Engineer: The target is a DUF2750 domain-containing protein from Bacillales: MKFIKKFVNKYFSNDMDIFADRLGYCTWSEAKADTFHIFIQPPDLDWYITKLPDNSWAVWNEEGYSPFAFQIFPTWYEAIRTLRNVFEEGNIPEEYWGPEGYENGDDPFSKLPDKSKKIKF

The starting binder is a nanobody, numbered sequentially along its chain: EVQLLESGGGEVQPGGSLRLSCAASGFPISGYSMHWYRQAPGKQREWVSTISRSGRIDYAESVKGRFTISRDNAKNTLYLQMSSLRAEDTAVYYCARFKIRGFIEWVWGQGTLVTVKP

The two are predicted to dock like this:
Amino acid sequence: MKFIKKFVNKYFSNDMDIFADRLGYCTWSEAKADTFHIFIQPPDLDWYITKLPDNSWAVWNEEGYSPFAFQIFPTWYEAIRTLRNVFEEGNIPEEYWGPEGYENGDDPFSKLPDKSKKIKF
Amino acid sequence: EVQLLESGGGEVQPGGSLRLSCAASGFPISGYSMHWYRQAPGKQREWVSTISRSGRIDYAESVKGRFTISRDNAKNTLYLQMSSLRAEDTAVYYCARFKIRGFIEWVWGQGTLVTVKP
Repeated sequence: MKFIKKFVNKYFSNDMDIFADRLGYCTWSEAKADTFHIFIQPPDLDWYITKLPDNSWAVWNEEGYSPFAFQIFPTWYEAIRTLRNVFEEGNIPEEYWGPEGYENGDDPFSKLPDKSKKIKF
Repeated sequence: EVQLLESGGGEVQPGGSLRLSCAASGFPISGYSMHWYRQAPGKQREWVSTISRSGRIDYAESVKGRFTISRDNAKNTLYLQMSSLRAEDTAVYYCARFKIRGFIEWVWGQGTLVTVKP
């Protein structure tokens, strides 16, 4: 067990791979593929929802210290509604709202996101 | 226990200055985006300024050039230096942060009243 943990820690030497492990992924690259950017809280705080391997959804941002805090929701709709409430309570200008995973005209509150539709830059 | 306590409010004449403080306990402010909000009588709470974990700063357009947000990580205290105060700045001022552990919620201080006499 300790040898396996030491070996795993060697392969998970950065904070993002440790965070990915807490989310249930082997690597950050895998977790990132299932992570959707939702909104920016000015000036630079990005908010995310990650689909977890057990088909639940984690809401998080990079505040605090790694591994980052997250809150799990059973459904996308609970997660995205929670983030919408945070956004509105903070009176954040609407131009900062922009959930990934959708085409023009899609409604994030009635349709699941699709990782193939994430904007790649 | 996460707690925020504002102080430094008071009465000033137009054009005057005040410095607000927010003493934080239960967490190190250096790890979090810290915010100032205000609420005038009969109005919704409005965002004033943020200093992010990385130290980046943003202001509401109505206060740019007049207000300066800062923090002292050693004292675990957030500040808002207000100058060139106007009647429309009259409000209860709150410091705030998000909390994610357990559930996602704003954590607010009790507020400090700033009154700018007409």

Analyst: All structures and binding effects here are computed predictions, not measurements.

Engineer: What's the binding verdict on R53K in the first round?

Analyst: Favorable: stronger predicted binding, so R53K enters the baseline. In the binder's CDR2, arginine and lysine both hydrogen-bond to the backbone of target Glu62 and Gly64. Charge and contacts are preserved, leaving the gain unexplained.

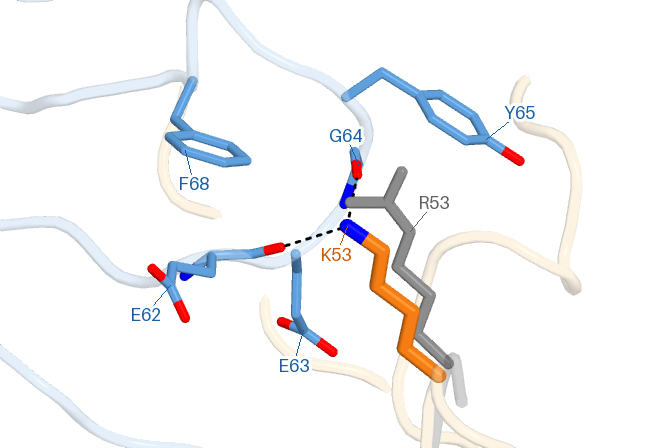
R53K beside target Glu62, Gly64 and their neighbors, with the old side chain gray, the new one orange and target residues blue. In every panel, a dashed line is a polar contact in that particular model; some don't hold up in repeat predictions, and the text doesn't count them.

Engineer: Is S54N an upgrade over that baseline?

Analyst: No, it's a predicted sideways move. Either small polar side chain at this CDR2 position hydrogen-bonds to target Asp44. The binder keeps Ser54.

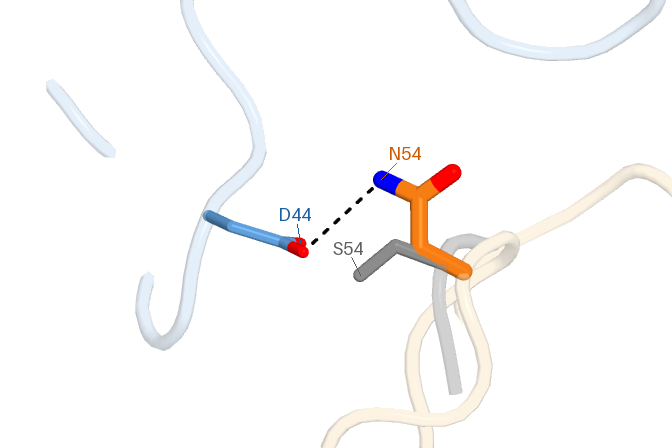
S54N with target Asp44.

Engineer: Would the F103G variant bind better or worse than the baseline?

Analyst: Better, by prediction, and F103G is carried forward. This CDR3 residue only grazes target Gln71 before and after, so its contacts don't supply a reason. Glycine may let the loop adopt a more suitable shape.

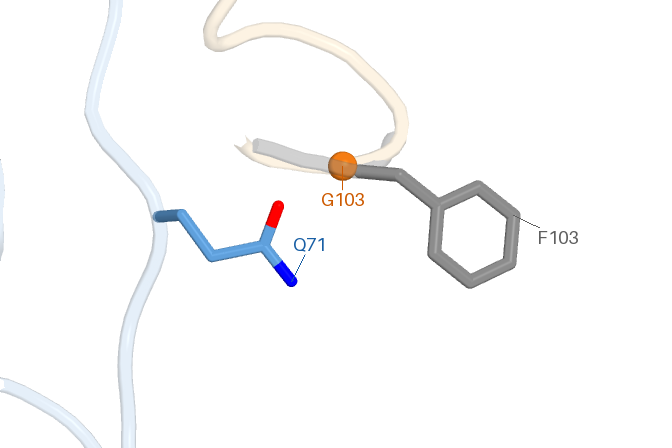
F103G with target Gln71.

Engineer: With Gly103 in the binder, tell me what S54N does to affinity.

Analyst: It leaves predicted affinity essentially unchanged. Asparagine again takes over serine's hydrogen bond to target Asp44, and the baseline stands.

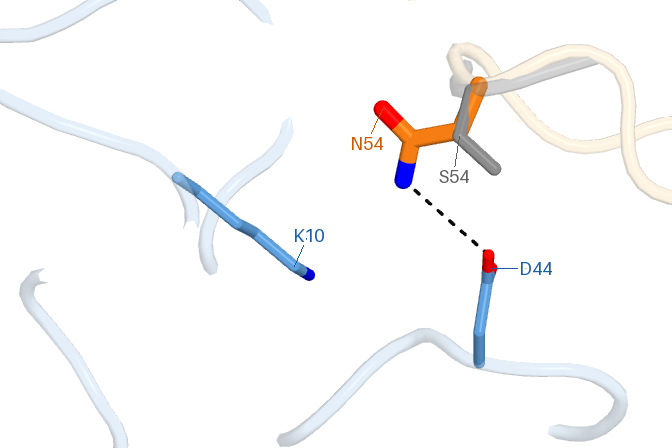
S54N with target Lys10 and Asp44.

Engineer: True or false: S52M weakens binding.

Analyst: True, it's predicted to be weaker. Ser52 in the binder's CDR2 rests against target Pro43 and hydrogen-bonds to Asp44. Methionine trades both for contact with target Leu45.

Elsewhere, binder His35 stops packing against target Gln41, and binder Tyr37 loses its hold on target Gly90. Binder Gln44 gains a hydrogen bond to target Asn91, and binder Lys53 settles against target Gly64, but these apparently don't compensate. The longer side chain may shift how the nanobody sits.

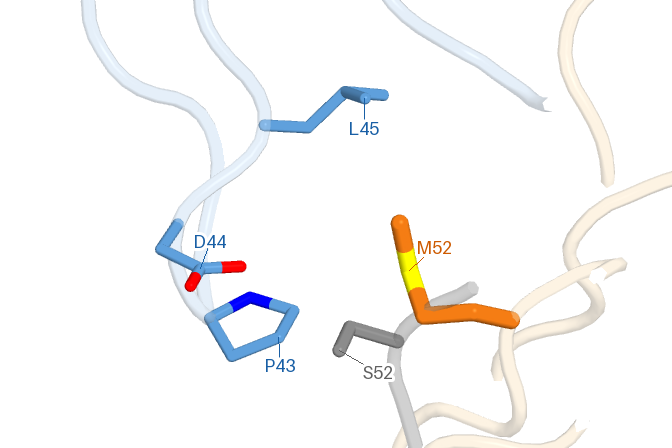
S52M with target Pro43, Asp44 and Leu45.

Engineer: What's the verdict on H35Q?

Analyst: Indifferent: no real change in computed binding. His35 in the binder's CDR1 both lies against target Gln41 and hydrogen-bonds to it. Glutamine keeps only the bond, suggesting the ring's packing is dispensable. Histidine stays.

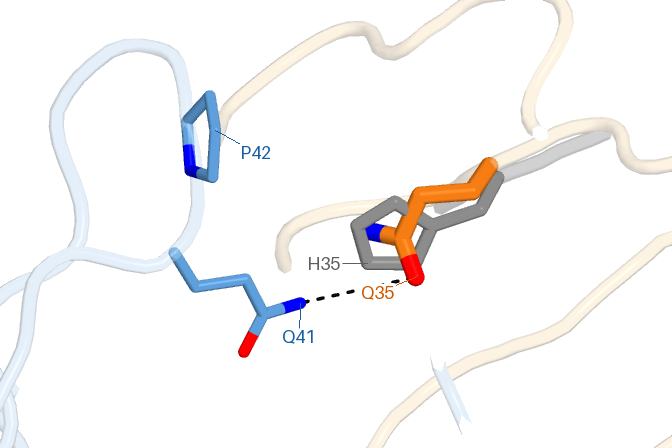
H35Q with target Gln41 and Pro42.

Engineer: Is Y32N an upgrade?

Analyst: No, it's a predicted downgrade. The binder's CDR1 tyrosine covers target Glu63 and Gly64, whereas asparagine reaches only Glu63. The broad ring probably fits this target loop better than a short amide does.

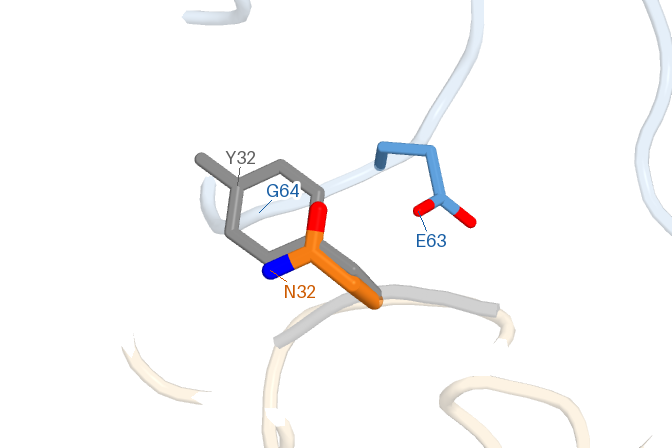
Y32N with target Glu63 and Gly64.

Engineer: Would I100W bind better or worse?

Analyst: Worse than the baseline, as modelled. Ile100 in the binder's CDR3 nestles among target Trp47, Trp60, Ala69, Phe70 and Gln71. Tryptophan picks up target Val59 and Asn61 but gives up Phe70 and Gln71. Both side chains are hydrophobic, so this largely nonpolar patch seems to select for shape too.

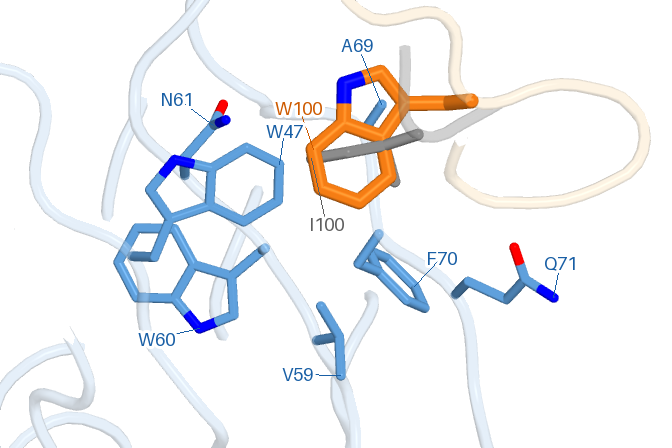
I100W with target Trp47, Val59, Trp60, Asn61, Ala69, Phe70 and Gln71.

Engineer: Tell me what I104Y does to affinity.

Analyst: It lowers predicted affinity sharply. Ile104, also in the binder's CDR3, sits between the target's strand residues Val59, Gln71 and Phe73 and its helix residue Thr82. Tyrosine adds target Trp47 and Val86 but loses Phe73, and binder Trp108 loses a hydrogen bond to target Glu89. A rigid ring with a polar tip may fit poorly in that space.

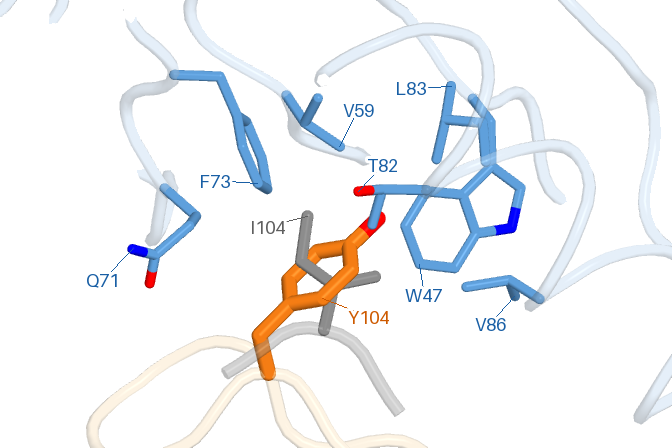
I104Y with target residues including Trp47, Phe73 and Val86.

Engineer: True or false: S54R makes the nanobody a weaker binder.

Analyst: False; its predicted binding hardly shifts. In place of serine's hydrogen bond to target Asp44, arginine bonds to that residue's backbone and forms salt bridges with target Asp44 and Glu62. The cost of ordering and desolvating a long charged side chain may cancel the attraction. Serine remains.

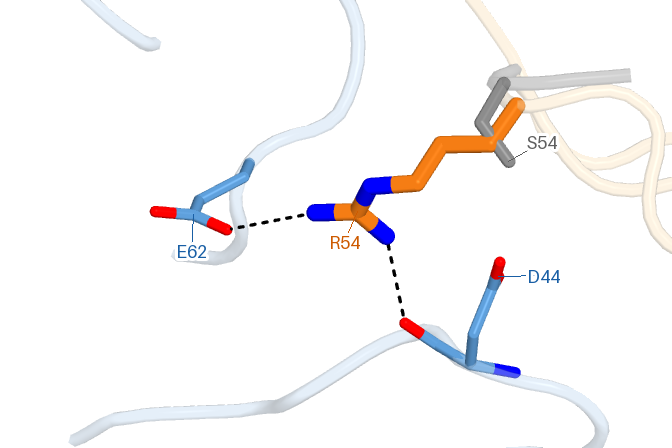
S54R with target Asp44 and Glu62.

Engineer: What's the binding verdict on I104R?

Analyst: Unfavorable: much weaker predicted binding. Isoleucine's packing against target Val59, Gln71, Phe73 and Thr82 disappears, and arginine finds no lasting partner. A charged group is probably unwelcome on this mostly nonpolar surface.

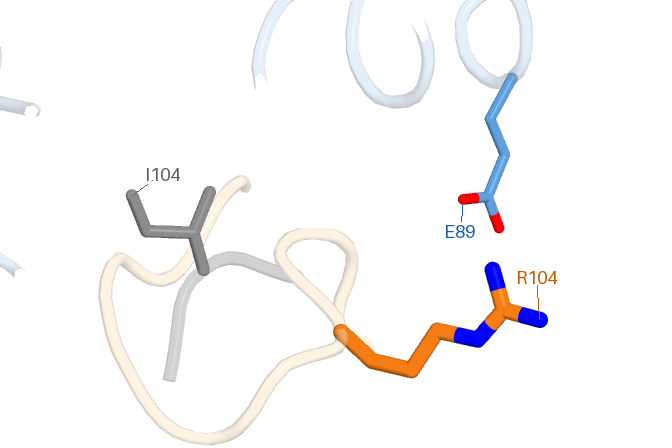
I104R with target Glu89, the old binder superimposed on the new pose.

Engineer: Is G31N an upgrade over the baseline?

Analyst: No, it's computed to be about level, so glycine stays. This CDR1 position hydrogen-bonds backbone to backbone with target Gly64 either way. Asparagine also leans on target Gly64 and Tyr65, with no evident benefit.

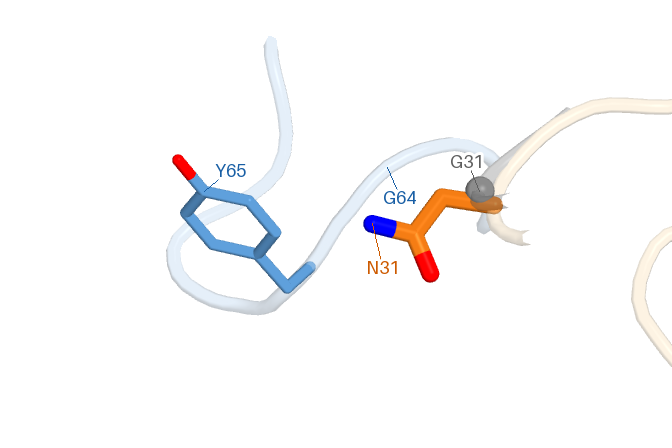
G31N with target Gly64 and Tyr65.

Engineer: Would H35E bind better or worse?

Analyst: Worse, according to the prediction. Glutamate keeps the hydrogen bond to target Gln41 and loses histidine's packing. Glutamine does the same without penalty, so the likely problem is negative charge facing an already acidic target site.

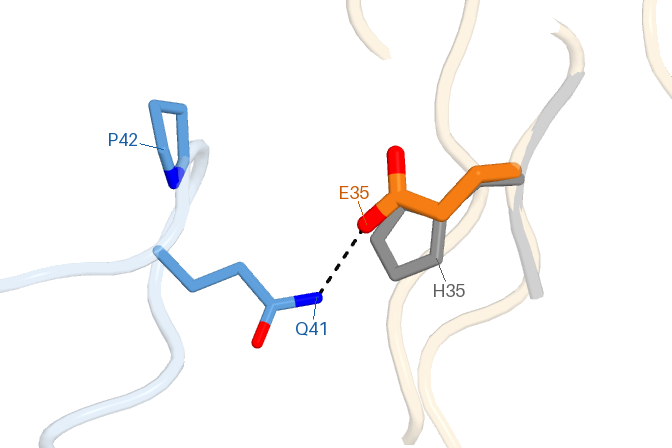
H35E with target Gln41 and Pro42.

Engineer: Tell me what I104S does to affinity.

Analyst: It lowers the expected affinity. Serine hydrogen-bonds to target Gln71 through both backbone and side chain, but loses isoleucine's packing there and against target Val59, Phe73 and Thr82. Polar bonds seem a poor substitute for filling the space.

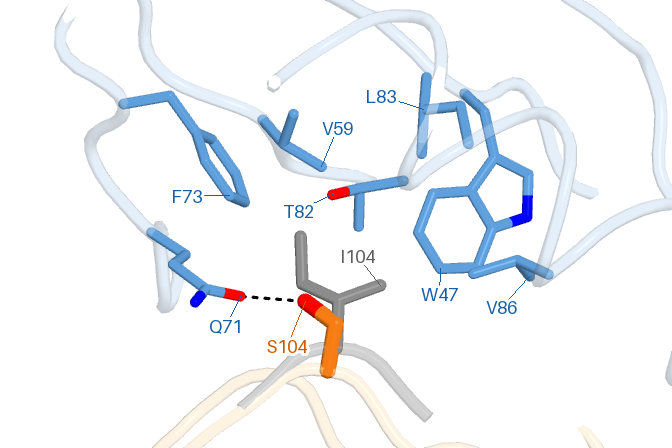
I104S with target residues including Val59, Gln71, Phe73 and Thr82.

Engineer: True or false: F98I weakens binding.

Analyst: False, predicted binding becomes far stronger, and F98I joins the baseline. Both residues at this CDR3 position contact target Trp47 and Val86, but binder Ile104 now reaches target Trp47 too. The smaller side chain may let the loop seat more snugly, though the contacts hardly explain so large a gain.

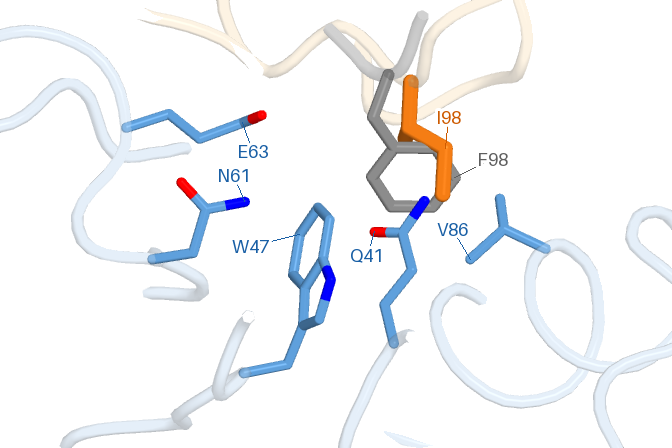
F98I with target residues including Gln41, Trp47 and Val86.

Engineer: What's the verdict on W106H?

Analyst: Unfavorable: weaker modelled binding. Trp106 in the binder's CDR3 lies along the target helix at Val86, Glu89 and Gly90, hydrogen-bonding to Val86's backbone. Histidine bonds to target Glu89 instead and no longer covers Gly90. Binder Arg45 loses its backbone hydrogen bond to target Asn91, while binder Gly102 gains one to target Gln71. The larger ring probably braces the binder better against the helix.

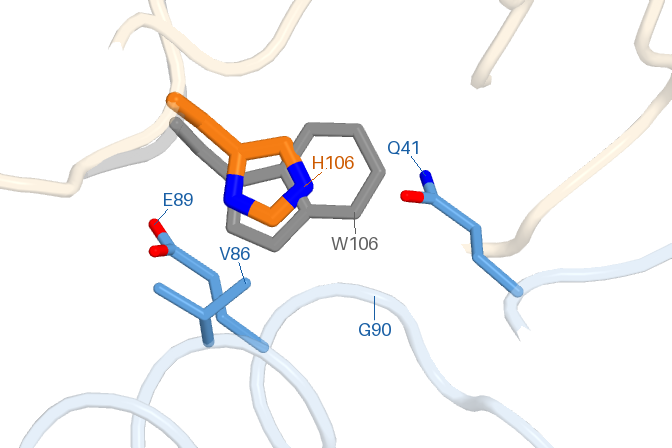
W106H with target Gln41, Val86, Glu89 and Gly90.

Engineer: Is D58N an upgrade?

Analyst: No, the prediction is a sideways move, and aspartate stays. Asp58 in the binder's CDR2 just brushes target Pro43, and asparagine skims Pro42 and Pro43. The position seems too peripheral for its charge to matter much.

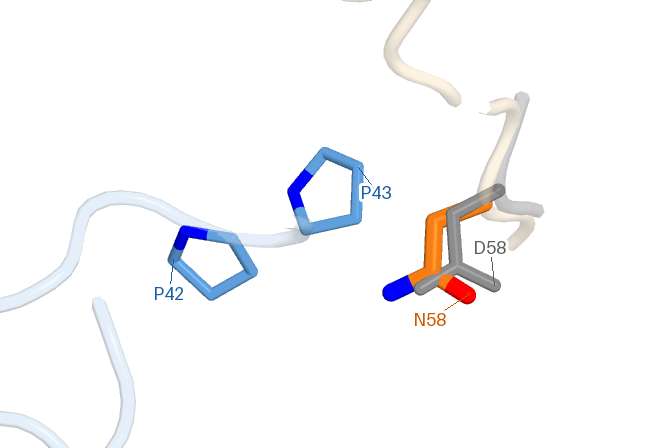
D58N with target Pro42 and Pro43.

Engineer: Would I104L bind better or worse?

Analyst: Neither; it's predicted to be about the same. Leucine keeps target Trp47, Val59 and Thr82, and swaps packing against Gln71 and Phe73 for Leu83 and Val86. Its backbone hydrogen-bonds to target Gln71, while binder Gly103 loses the bond it makes there in the baseline. A similarly sized aliphatic side chain apparently serves as well. Isoleucine is retained.

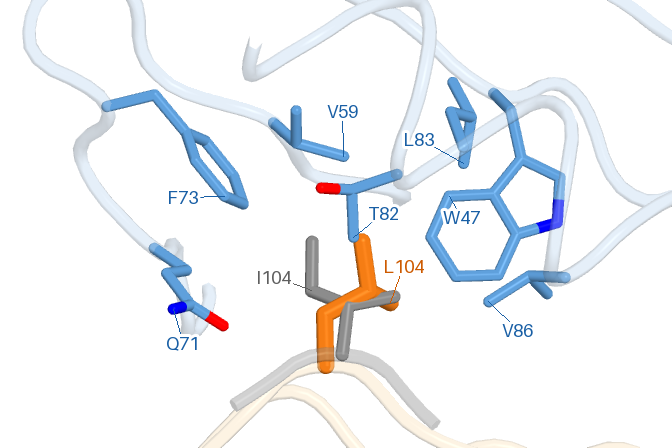
I104L with target Trp47, Val59, Gln71, Phe73, Thr82, Leu83 and Val86.

Engineer: Tell me what I104Q does to affinity.

Analyst: It lowers predicted affinity greatly. Of isoleucine's target partners, glutamine keeps only Thr82. Binder Gly103 also loses its bond to target Gln71, and binder Trp106 and Trp108 stop packing against target Val86 and Glu89, respectively. Glutamine is close to leucine in size, which points to polarity as the cause.

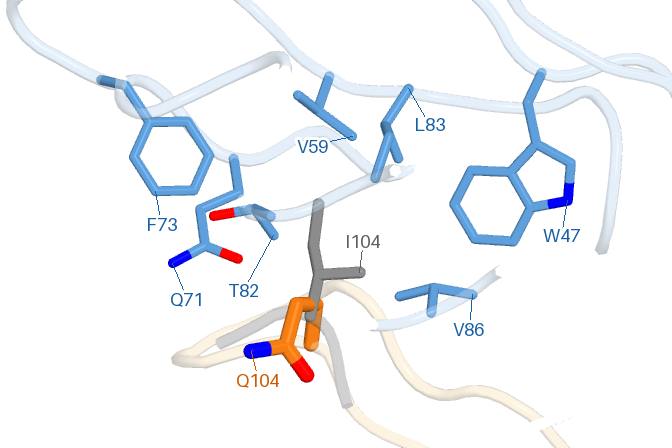
I104Q with target residues including Gln71, Thr82 and Val86.

Engineer: Which design ranks highest overall?

Analyst: R53K+F98I+F103G, which has a confidently modelled interface and is predicted to bind far better than the start: EVQLLESGGGEVQPGGSLRLSCAASGFPISGYSMHWYRQAPGKQREWVSTISKSGRIDYAESVKGRFTISRDNAKNTLYLQMSSLRAEDTAVYYCARIKIRGGIEWVWGQGTLVTVKP

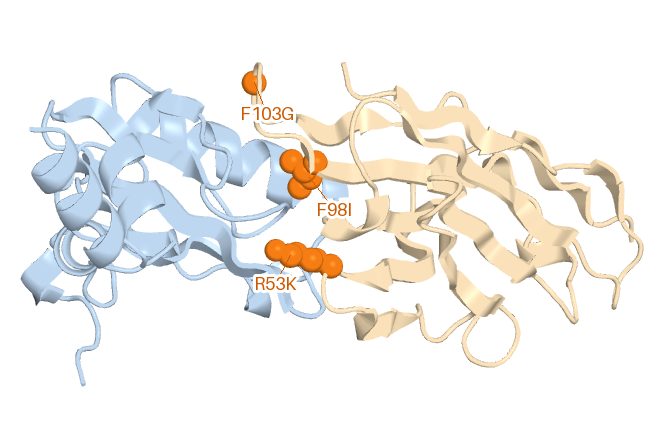
The whole final complex, with the target pale blue, the binder pale orange and the changes R53K+F98I+F103G as orange spheres.

Engineer: What does this target want from a binder?

Analyst: The predictions favor a hydrophobic CDR3 gathered around target Trp47, with isoleucine at binder positions 98 and 100 and isoleucine or leucine at 104. They also favor glycine over phenylalanine at binder position 103, and tryptophan at 106 against the target helix.

Along the target's acidic loops, they prefer binder Tyr32 for coverage, a small hydrogen-bonding Ser52, and Lys53. Binder position 35 can take histidine or glutamine to bond with target Gln41. Binder positions 31, 54 and 58 tolerate the changes tried, but even added salt bridges at 54 bring no predicted gain.

In the binder, the predictions argue against phenylalanine at 98, tryptophan at 100, methionine at 52, negative charge at 35, and smaller polar replacements for the rings at 32 and 106. Above all, they disfavor polar or charged side chains at 104, tyrosine included.